Nanobody mutations against a bacterial plasmid stabilization system protein

A helical glutamine, set beside a strip of hydrophobic side chains, marked the modelled site on the target, a bacterial plasmid stabilization system protein. All structures and outcomes here were computed from models of the interface, not measured.

Target sequence: MTTYRLSDAAQSDIIEILGWTHATFGAAARKRYEKLLATALRDVAVDPLRAGTNIRAELGEDVRSYHLRYSRERAKSETGLVKNPRHLLLYRALRPGLVGVGRVLHDSMEIERHLPDDYGDITF

Starting nanobody, numbered sequentially along the chain: EVQLLESGGGLVQAGDSLRLSCAASGRTSSIYSMGWFRQAPGKEREFVAAINLKLGSTYYADSVKGRFTISRDNAKNTVYLQMNSLKPEDTAIYYCAAARQLLLGLGLGEEDYDYWGQGTQVTVSS

Predicted structure:
Amino acid sequence: MTTYRLSDAAQSDIIEILGWTHATFGAAARKRYEKLLATALRDVAVDPLRAGTNIRAELGEDVRSYHLRYSRERAKSETGLVKNPRHLLLYRALRPGLVGVGRVLHDSMEIERHLPDDYGDITF
Amino acid sequence: EVQLLESGGGLVQAGDSLRLSCAASGRTSSIYSMGWFRQAPGKEREFVAAINLKLGSTYYADSVKGRFTISRDNAKNTVYLQMNSLKPEDTAIYYCAAARQLLLGLGLGEEDYDYWGQGTQVTVSS
């Protein structure tokens, strides 16, 4: 059996993302993004090392990231798919059959967290 | 610790409506989702409906879609199941369940829920 658990922070991230999507683009867009998130969570739970995941040792032991774009086609519905998703999952395999999802972040925020690794680390 | 108390069950005739309530008490701030399951005699317990308390999104089993509506009153920490156009096959013990995790449209299994009520009987006669 394979499953995932969301941290409190990850749940808050999801609530914010879906709430903003609903308020900005309406209920249909929120449903499409919700299906994308659900699909991506299942994808990493089934195969935590799947294509599209990256090792993120700088963020912690066994931490990996997975961009939602890699689940786009599997999340397709009659109303379409999310064309340009902008979020990634930060997670780790806690044990066989269980993935812990720590955050769901906008990919620009993930870039900012890595600024000290290059000359782009300028005081903000 | 969360406690769930169902009410509103009873005996009705086919075609009637019935409204179930589930009141949550205790550490309710830890609850992200609530739902309803049902178990008919001799059958496995099955998913009926769920709602994300903070988002308001709802999910339904195909067998009840269009007839049942789940809703919430966050001020009272209560969810409701409005059951319309009842059929004899809706006869079951209805259980309220609550989860400490968001359910994103695919978490329909019993294992996704952390707290359970004792159930309320709904009997639909022909």

Target Gln11 initially formed hydrogen bonds with the backbone of Arg100 and Leu102 in the nanobody's CDR3 loop, while CDR1 and CDR2 met over target Ile15. Each mutant of the nanobody was built on the running best and compared with it.

The first mutant combined Q101T and L104W in CDR3. Gln101 had hydrogen-bonded to the target's strand backbone at Tyr4 and Leu6, and Leu104 had rested against target Ile14, Glu34 and Ala38. Computed binding went down sharply, and no reliable complex emerged. Threonine may have been too short or tryptophan too bulky.

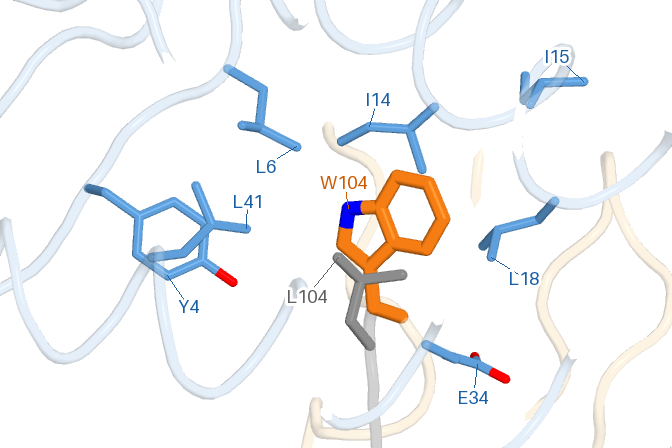
L104W overlaid on the earlier pose near target Ile14 and Glu34, with the old side chain gray, the new orange and target residues blue. Only one of the repeated predictions is pictured each time, with dashes for its possible hydrogen bonds; the discussion ignores those that don't recur across predictions.

Next came L55V and Y59F in CDR2, with L102S. Leu55 had touched target Ile15 and Leu18, Tyr59 had hydrogen-bonded to target Glu34, and Leu102 had covered target Gln11, Ile14 and Ile15. The mutant ranked far worse and could not be placed with confidence. Lost hydrophobic surface and the missing tyrosine hydroxyl were both possible causes.

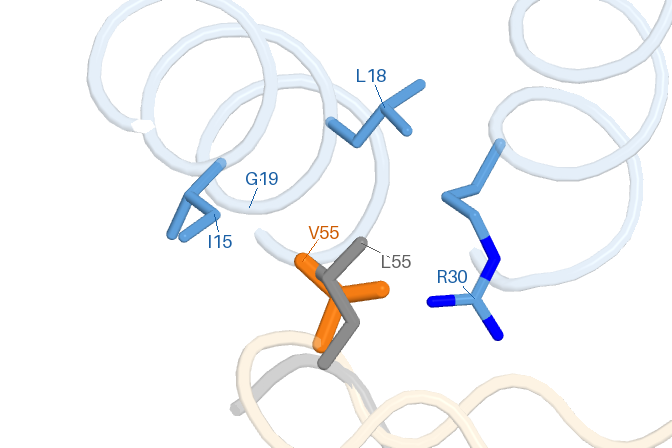
L55V overlaid on the earlier pose, beside target Ile15 and Leu18.

Y32F altered the CDR1 ring lying on target Gln11 and Ile15, while Q101E and L104M changed the residues meeting the target's strand and helices. Predicted affinity fell steeply, leaving the binding geometry uncertain. Glutamate cannot donate hydrogen bonds as glutamine does, which may have contributed.

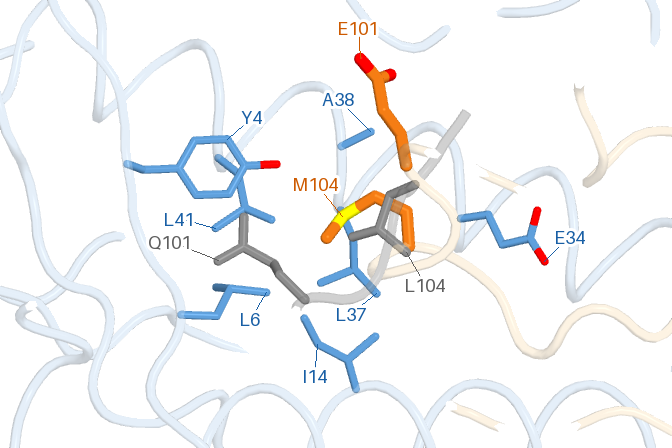
L104M and Q101E with target Tyr4, Leu6 and Ile14.

A99D, at a position without lasting target contact, accompanied L102I and L104F, which replaced the leucines on target Ile14. The set was predicted to be very harmful and gave no dependable model. Reshaped side chains may have fitted poorly, or the new charge may have disturbed CDR3.

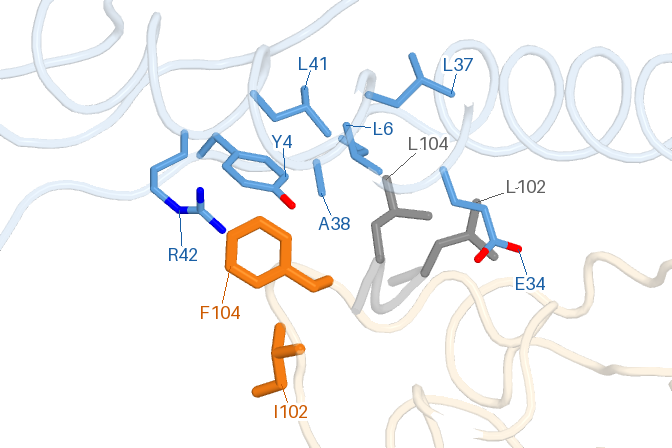
L104F and L102I with target Tyr4, Leu37 and Ala38.

I31L, N52L and L55I followed. Ile31 had no stable partner, Asn52 had grazed target Glu34, and Leu55 had lain on target Ile15 and Leu18. This mutant ranked better and became the running best. The mutated positions kept their contact patterns, but the backbone of binder Thr58 gained a hydrogen bond to target Lys31, while CDR3 lost contacts with target Tyr4, Glu34 and Ala38. CDR2 may have settled more favorably, though no single mutation could be credited.

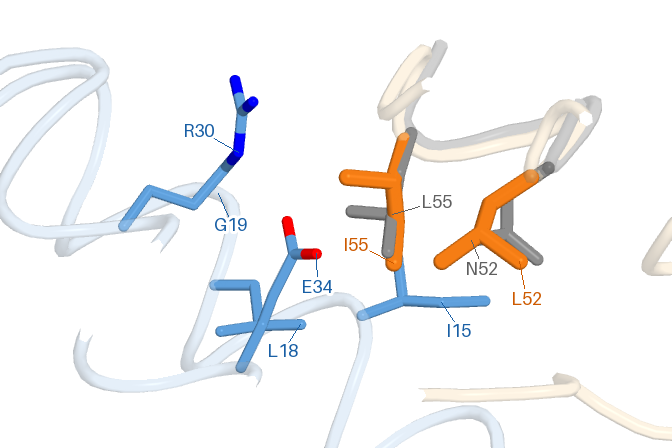
L55I and N52L with target Ile15, Leu18 and Glu34.

I55G removed the side chain on target Ile15 and Leu18, L103F changed a residue without steady contact, and G105L enlarged one that skimmed target Ala38. Together they were predicted to impair binding severely, with no credible placement. Glycine at 55 probably left the hydrophobic patch uncovered, although the added CDR3 bulk could also have mattered.

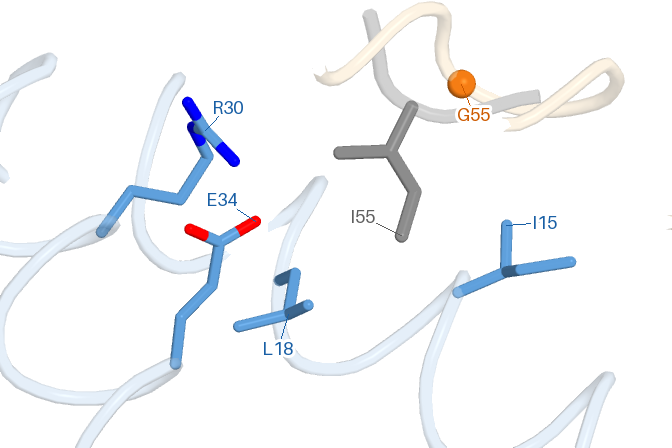
I55G with target Ile15 and Leu18.

Y59H replaced the tyrosine bonded to target Glu34, and D114A removed a CDR3 charge with no regular target partner. Computed binding went up, and both mutations were carried forward. Neither new residue made steady contact, but binder Leu104 gained a backbone hydrogen bond to target Tyr4 and packing against target Leu41. Binder Arg100 no longer lay near the like-charged target Arg5. Better CDR3 seating and less repulsion plausibly outweighed losing the Thr58 bond and the packing of Gln101 on target Leu6.

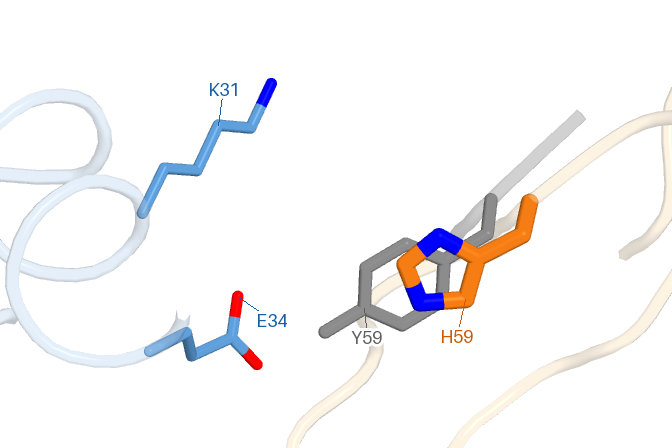
Y59H with target Lys31 and Glu34.

L102M was paired with G105H. Leu102 by now lay against target Gln11 and Ile14, with backbone bonds to target Tyr4 and Gln11, while Gly105 only brushed target Ala38. The pair ranked worse. His105 bonded to the backbone of target Ala38 and touched target Leu41 and Arg42, and Met102 reached target Ile15. However, binder residues 102 and 104 lost their bonds to target Tyr4, suggesting that added contacts did not compensate for loosening CDR3 from the strand.

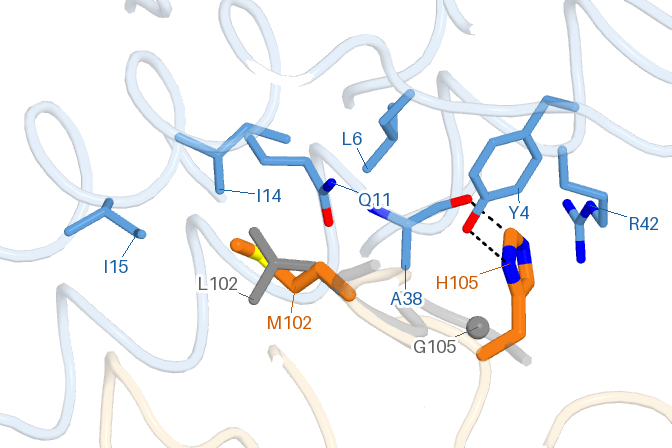
L102M and G105H with target Tyr4, Gln11 and Ala38.

The next mutant carried S57K and L103F. In the running best, Ser57 hydrogen-bonded to target Arg30 and Glu34, and Leu103 scarcely reached target Tyr4. A large fall in predicted affinity followed, without a trustworthy structure. Lysine may have been repelled by target Arg30, though L103F had also appeared in an earlier poorly ranked mutant.

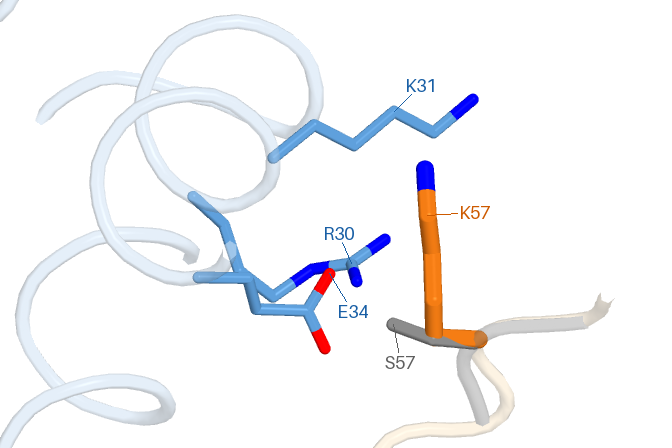
S57K overlaid on the earlier pose, near target Arg30, Lys31 and Glu34.

Y32N replaced the ring on target Gln11 and Ile15, and I55L restored the original leucine over target Ile15 and Leu18. Computed binding went far down. Leu55 kept those partners and Asn32 hydrogen-bonded to target Gln11, but the ring's packing disappeared, as did the backbone bond from binder Arg100 to that glutamine. A small polar residue seemed a poor substitute for the aromatic surface.

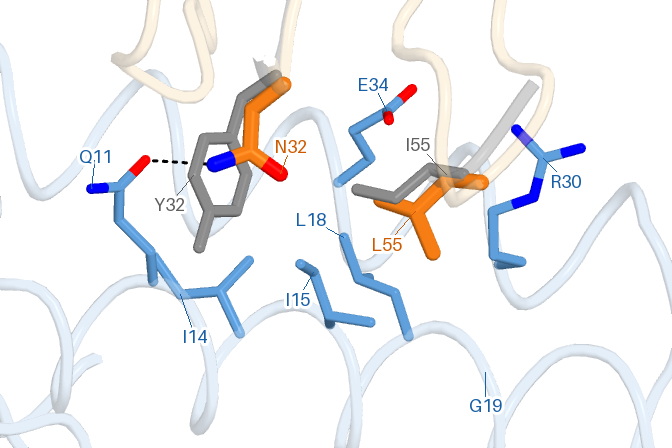
I55L and Y32N with target Gln11, Ile15 and Leu18.

Y32E changed the same ring, alongside L103G at the fringe of target Tyr4. The mutant ranked far worse, and its position on the target was unresolved. A charge beside target Ile15 and a more flexible CDR3 were both plausible costs.

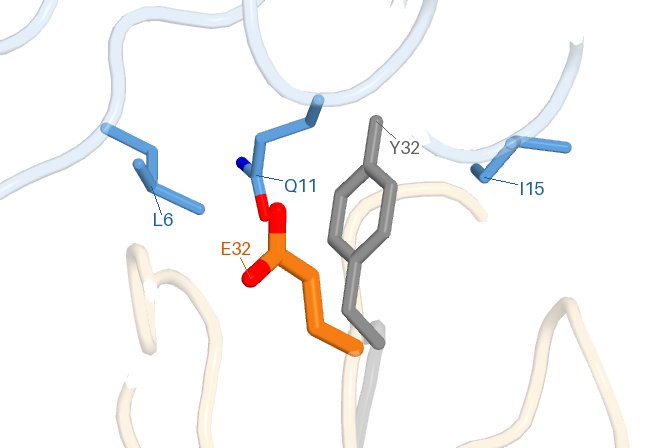
Y32E overlaid on the earlier pose, near target Leu6, Gln11 and Ile15.

Y32F and L102W altered residues packed around target Gln11, while L52S changed one in marginal contact with target Glu34. They were predicted to impair binding greatly, and no convincing complex formed. Tryptophan may have overfilled the space beside target Ile14.

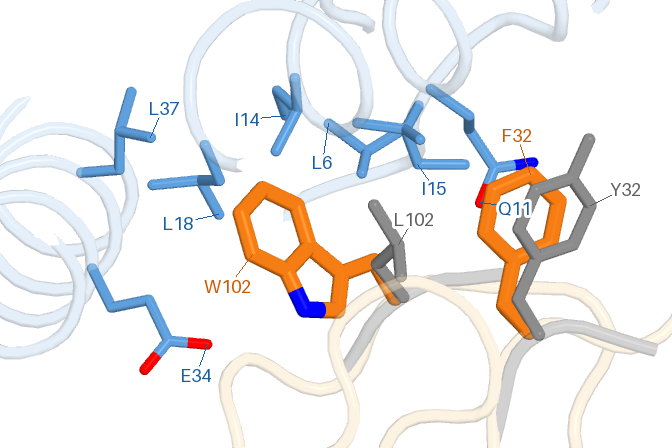
L102W and Y32F overlaid on the earlier pose, near target Gln11, Ile14 and Ile15.

K54T and I55V shortened side chains on target Ile15, and L106W enlarged one then resting on target Tyr4. Predicted affinity fell substantially. Thr54 and Val55 retained their partners, and Trp106 added a hydrogen bond to target Thr3 and packing against target Thr3 and Arg42. The contacts did not explain the loss.

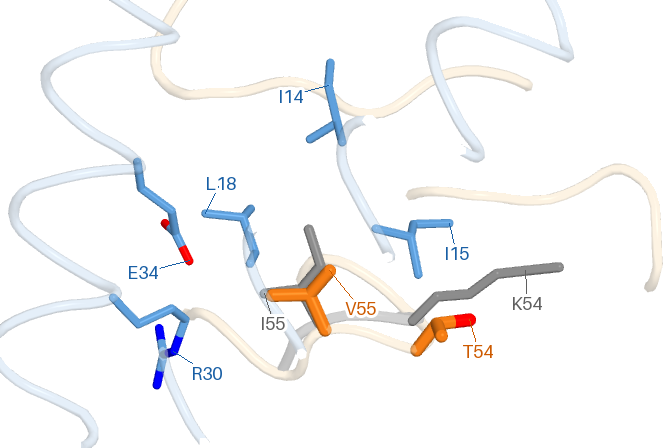
I55V and K54T with target Ile15 and Leu18.

K54M, S57Y and L102S changed residues that met target Ile15, Arg30 and Glu34, and Gln11 and Ile14, respectively. This combination ranked far worse and yielded no reliable arrangement. Tyrosine may have crowded the charged pair, while serine at 102 offered little hydrophobic surface.

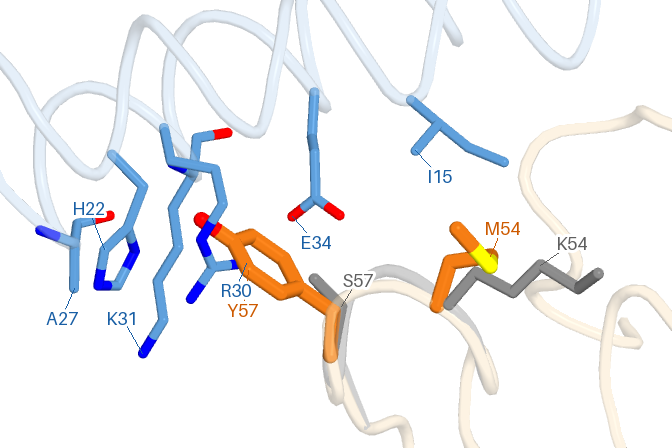
S57Y and K54M overlaid on the earlier pose, near target Ile15, Arg30 and Glu34.

Y32N was then combined with S57E and L106I, replacing the ring on target Gln11 and Ile15, the serine bonded to target Arg30 and Glu34, and the leucine on target Tyr4. The mutations were predicted to be strongly harmful. The nanobody shifted, and Glu57 formed salt bridges with target Arg30 and Lys31 but approached the like-charged Glu34. Asn32 bonded to target Gln11, Ile106 lost steady contact, and the backbone bonds of binder Arg100 and Leu104 disappeared. The salt bridges apparently could not offset these costs.

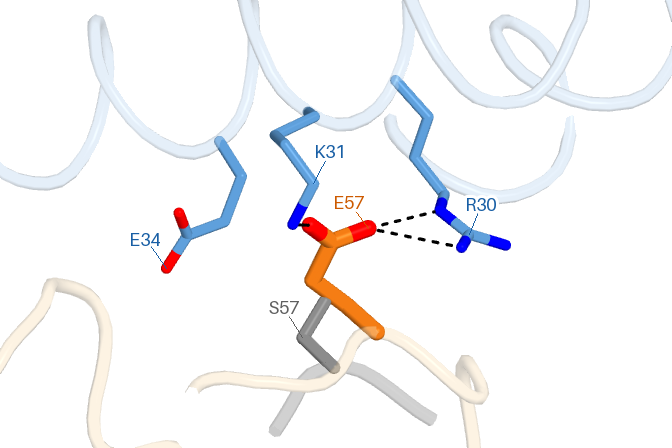
S57E with target Arg30, Lys31 and Glu34.

S57L removed the hydroxyl facing target Arg30 and Glu34, and L102G removed the side chain on target Gln11 and Ile14. Computed binding went down markedly, with no well-defined complex. Both the polar and the hydrophobic attachments were probably weakened.

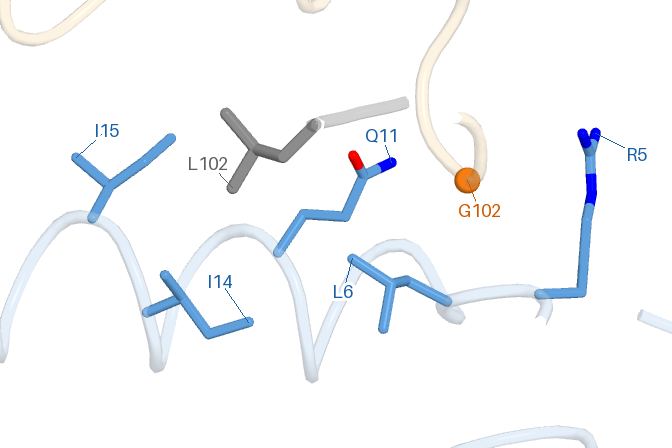
L102G overlaid on the earlier pose, near target Gln11, Ile14 and Ile15.

The best design overall carried I31L, N52L, L55I, Y59H and D114A. It ranked far better than the starting nanobody, and its interface was predicted with confidence.

Final sequence: EVQLLESGGGLVQAGDSLRLSCAASGRTSSLYSMGWFRQAPGKEREFVAAILLKIGSTHYADSVKGRFTISRDNAKNTVYLQMNSLKPEDTAIYYCAAARQLLLGLGLGEEDYAYWGQGTQVTVSS

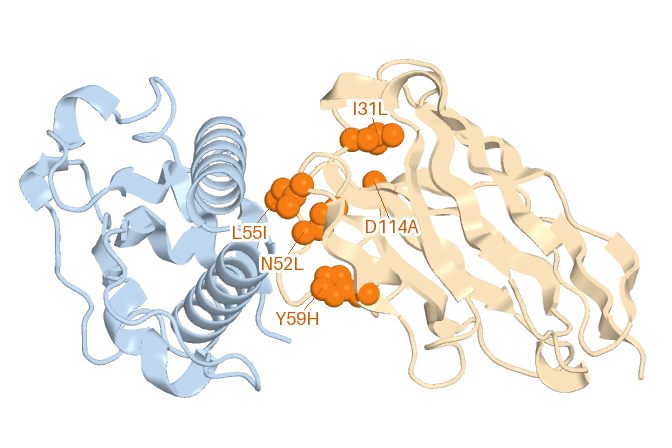
The final complex, with the target pale blue, the binder pale orange and side chains differing from the start as orange spheres.

The predictions favored a binder that covered the target's hydrophobic helices while holding CDR3 in place with backbone hydrogen bonds. Binder Arg100 and Leu102 bonded to target Gln11, Leu102 and Leu104 to target Tyr4, and Gln101 to the backbone of target Leu6. The preferred binder side chains were leucines at 102, 104 and 106, with Tyr32, Lys54 and Ile55 around target Ile15 and a small polar serine at 57 facing target Arg30 and Glu34. The tyrosine at binder position 59 appeared dispensable.

Because mutations always came in groups, these preferences remained inferences. On the binder, the predictions argued against replacing Tyr32, resizing Leu102 or Leu104, placing bulky or charged residues at 57, and gaining peripheral contacts at the expense of the CDR3 backbone bonds.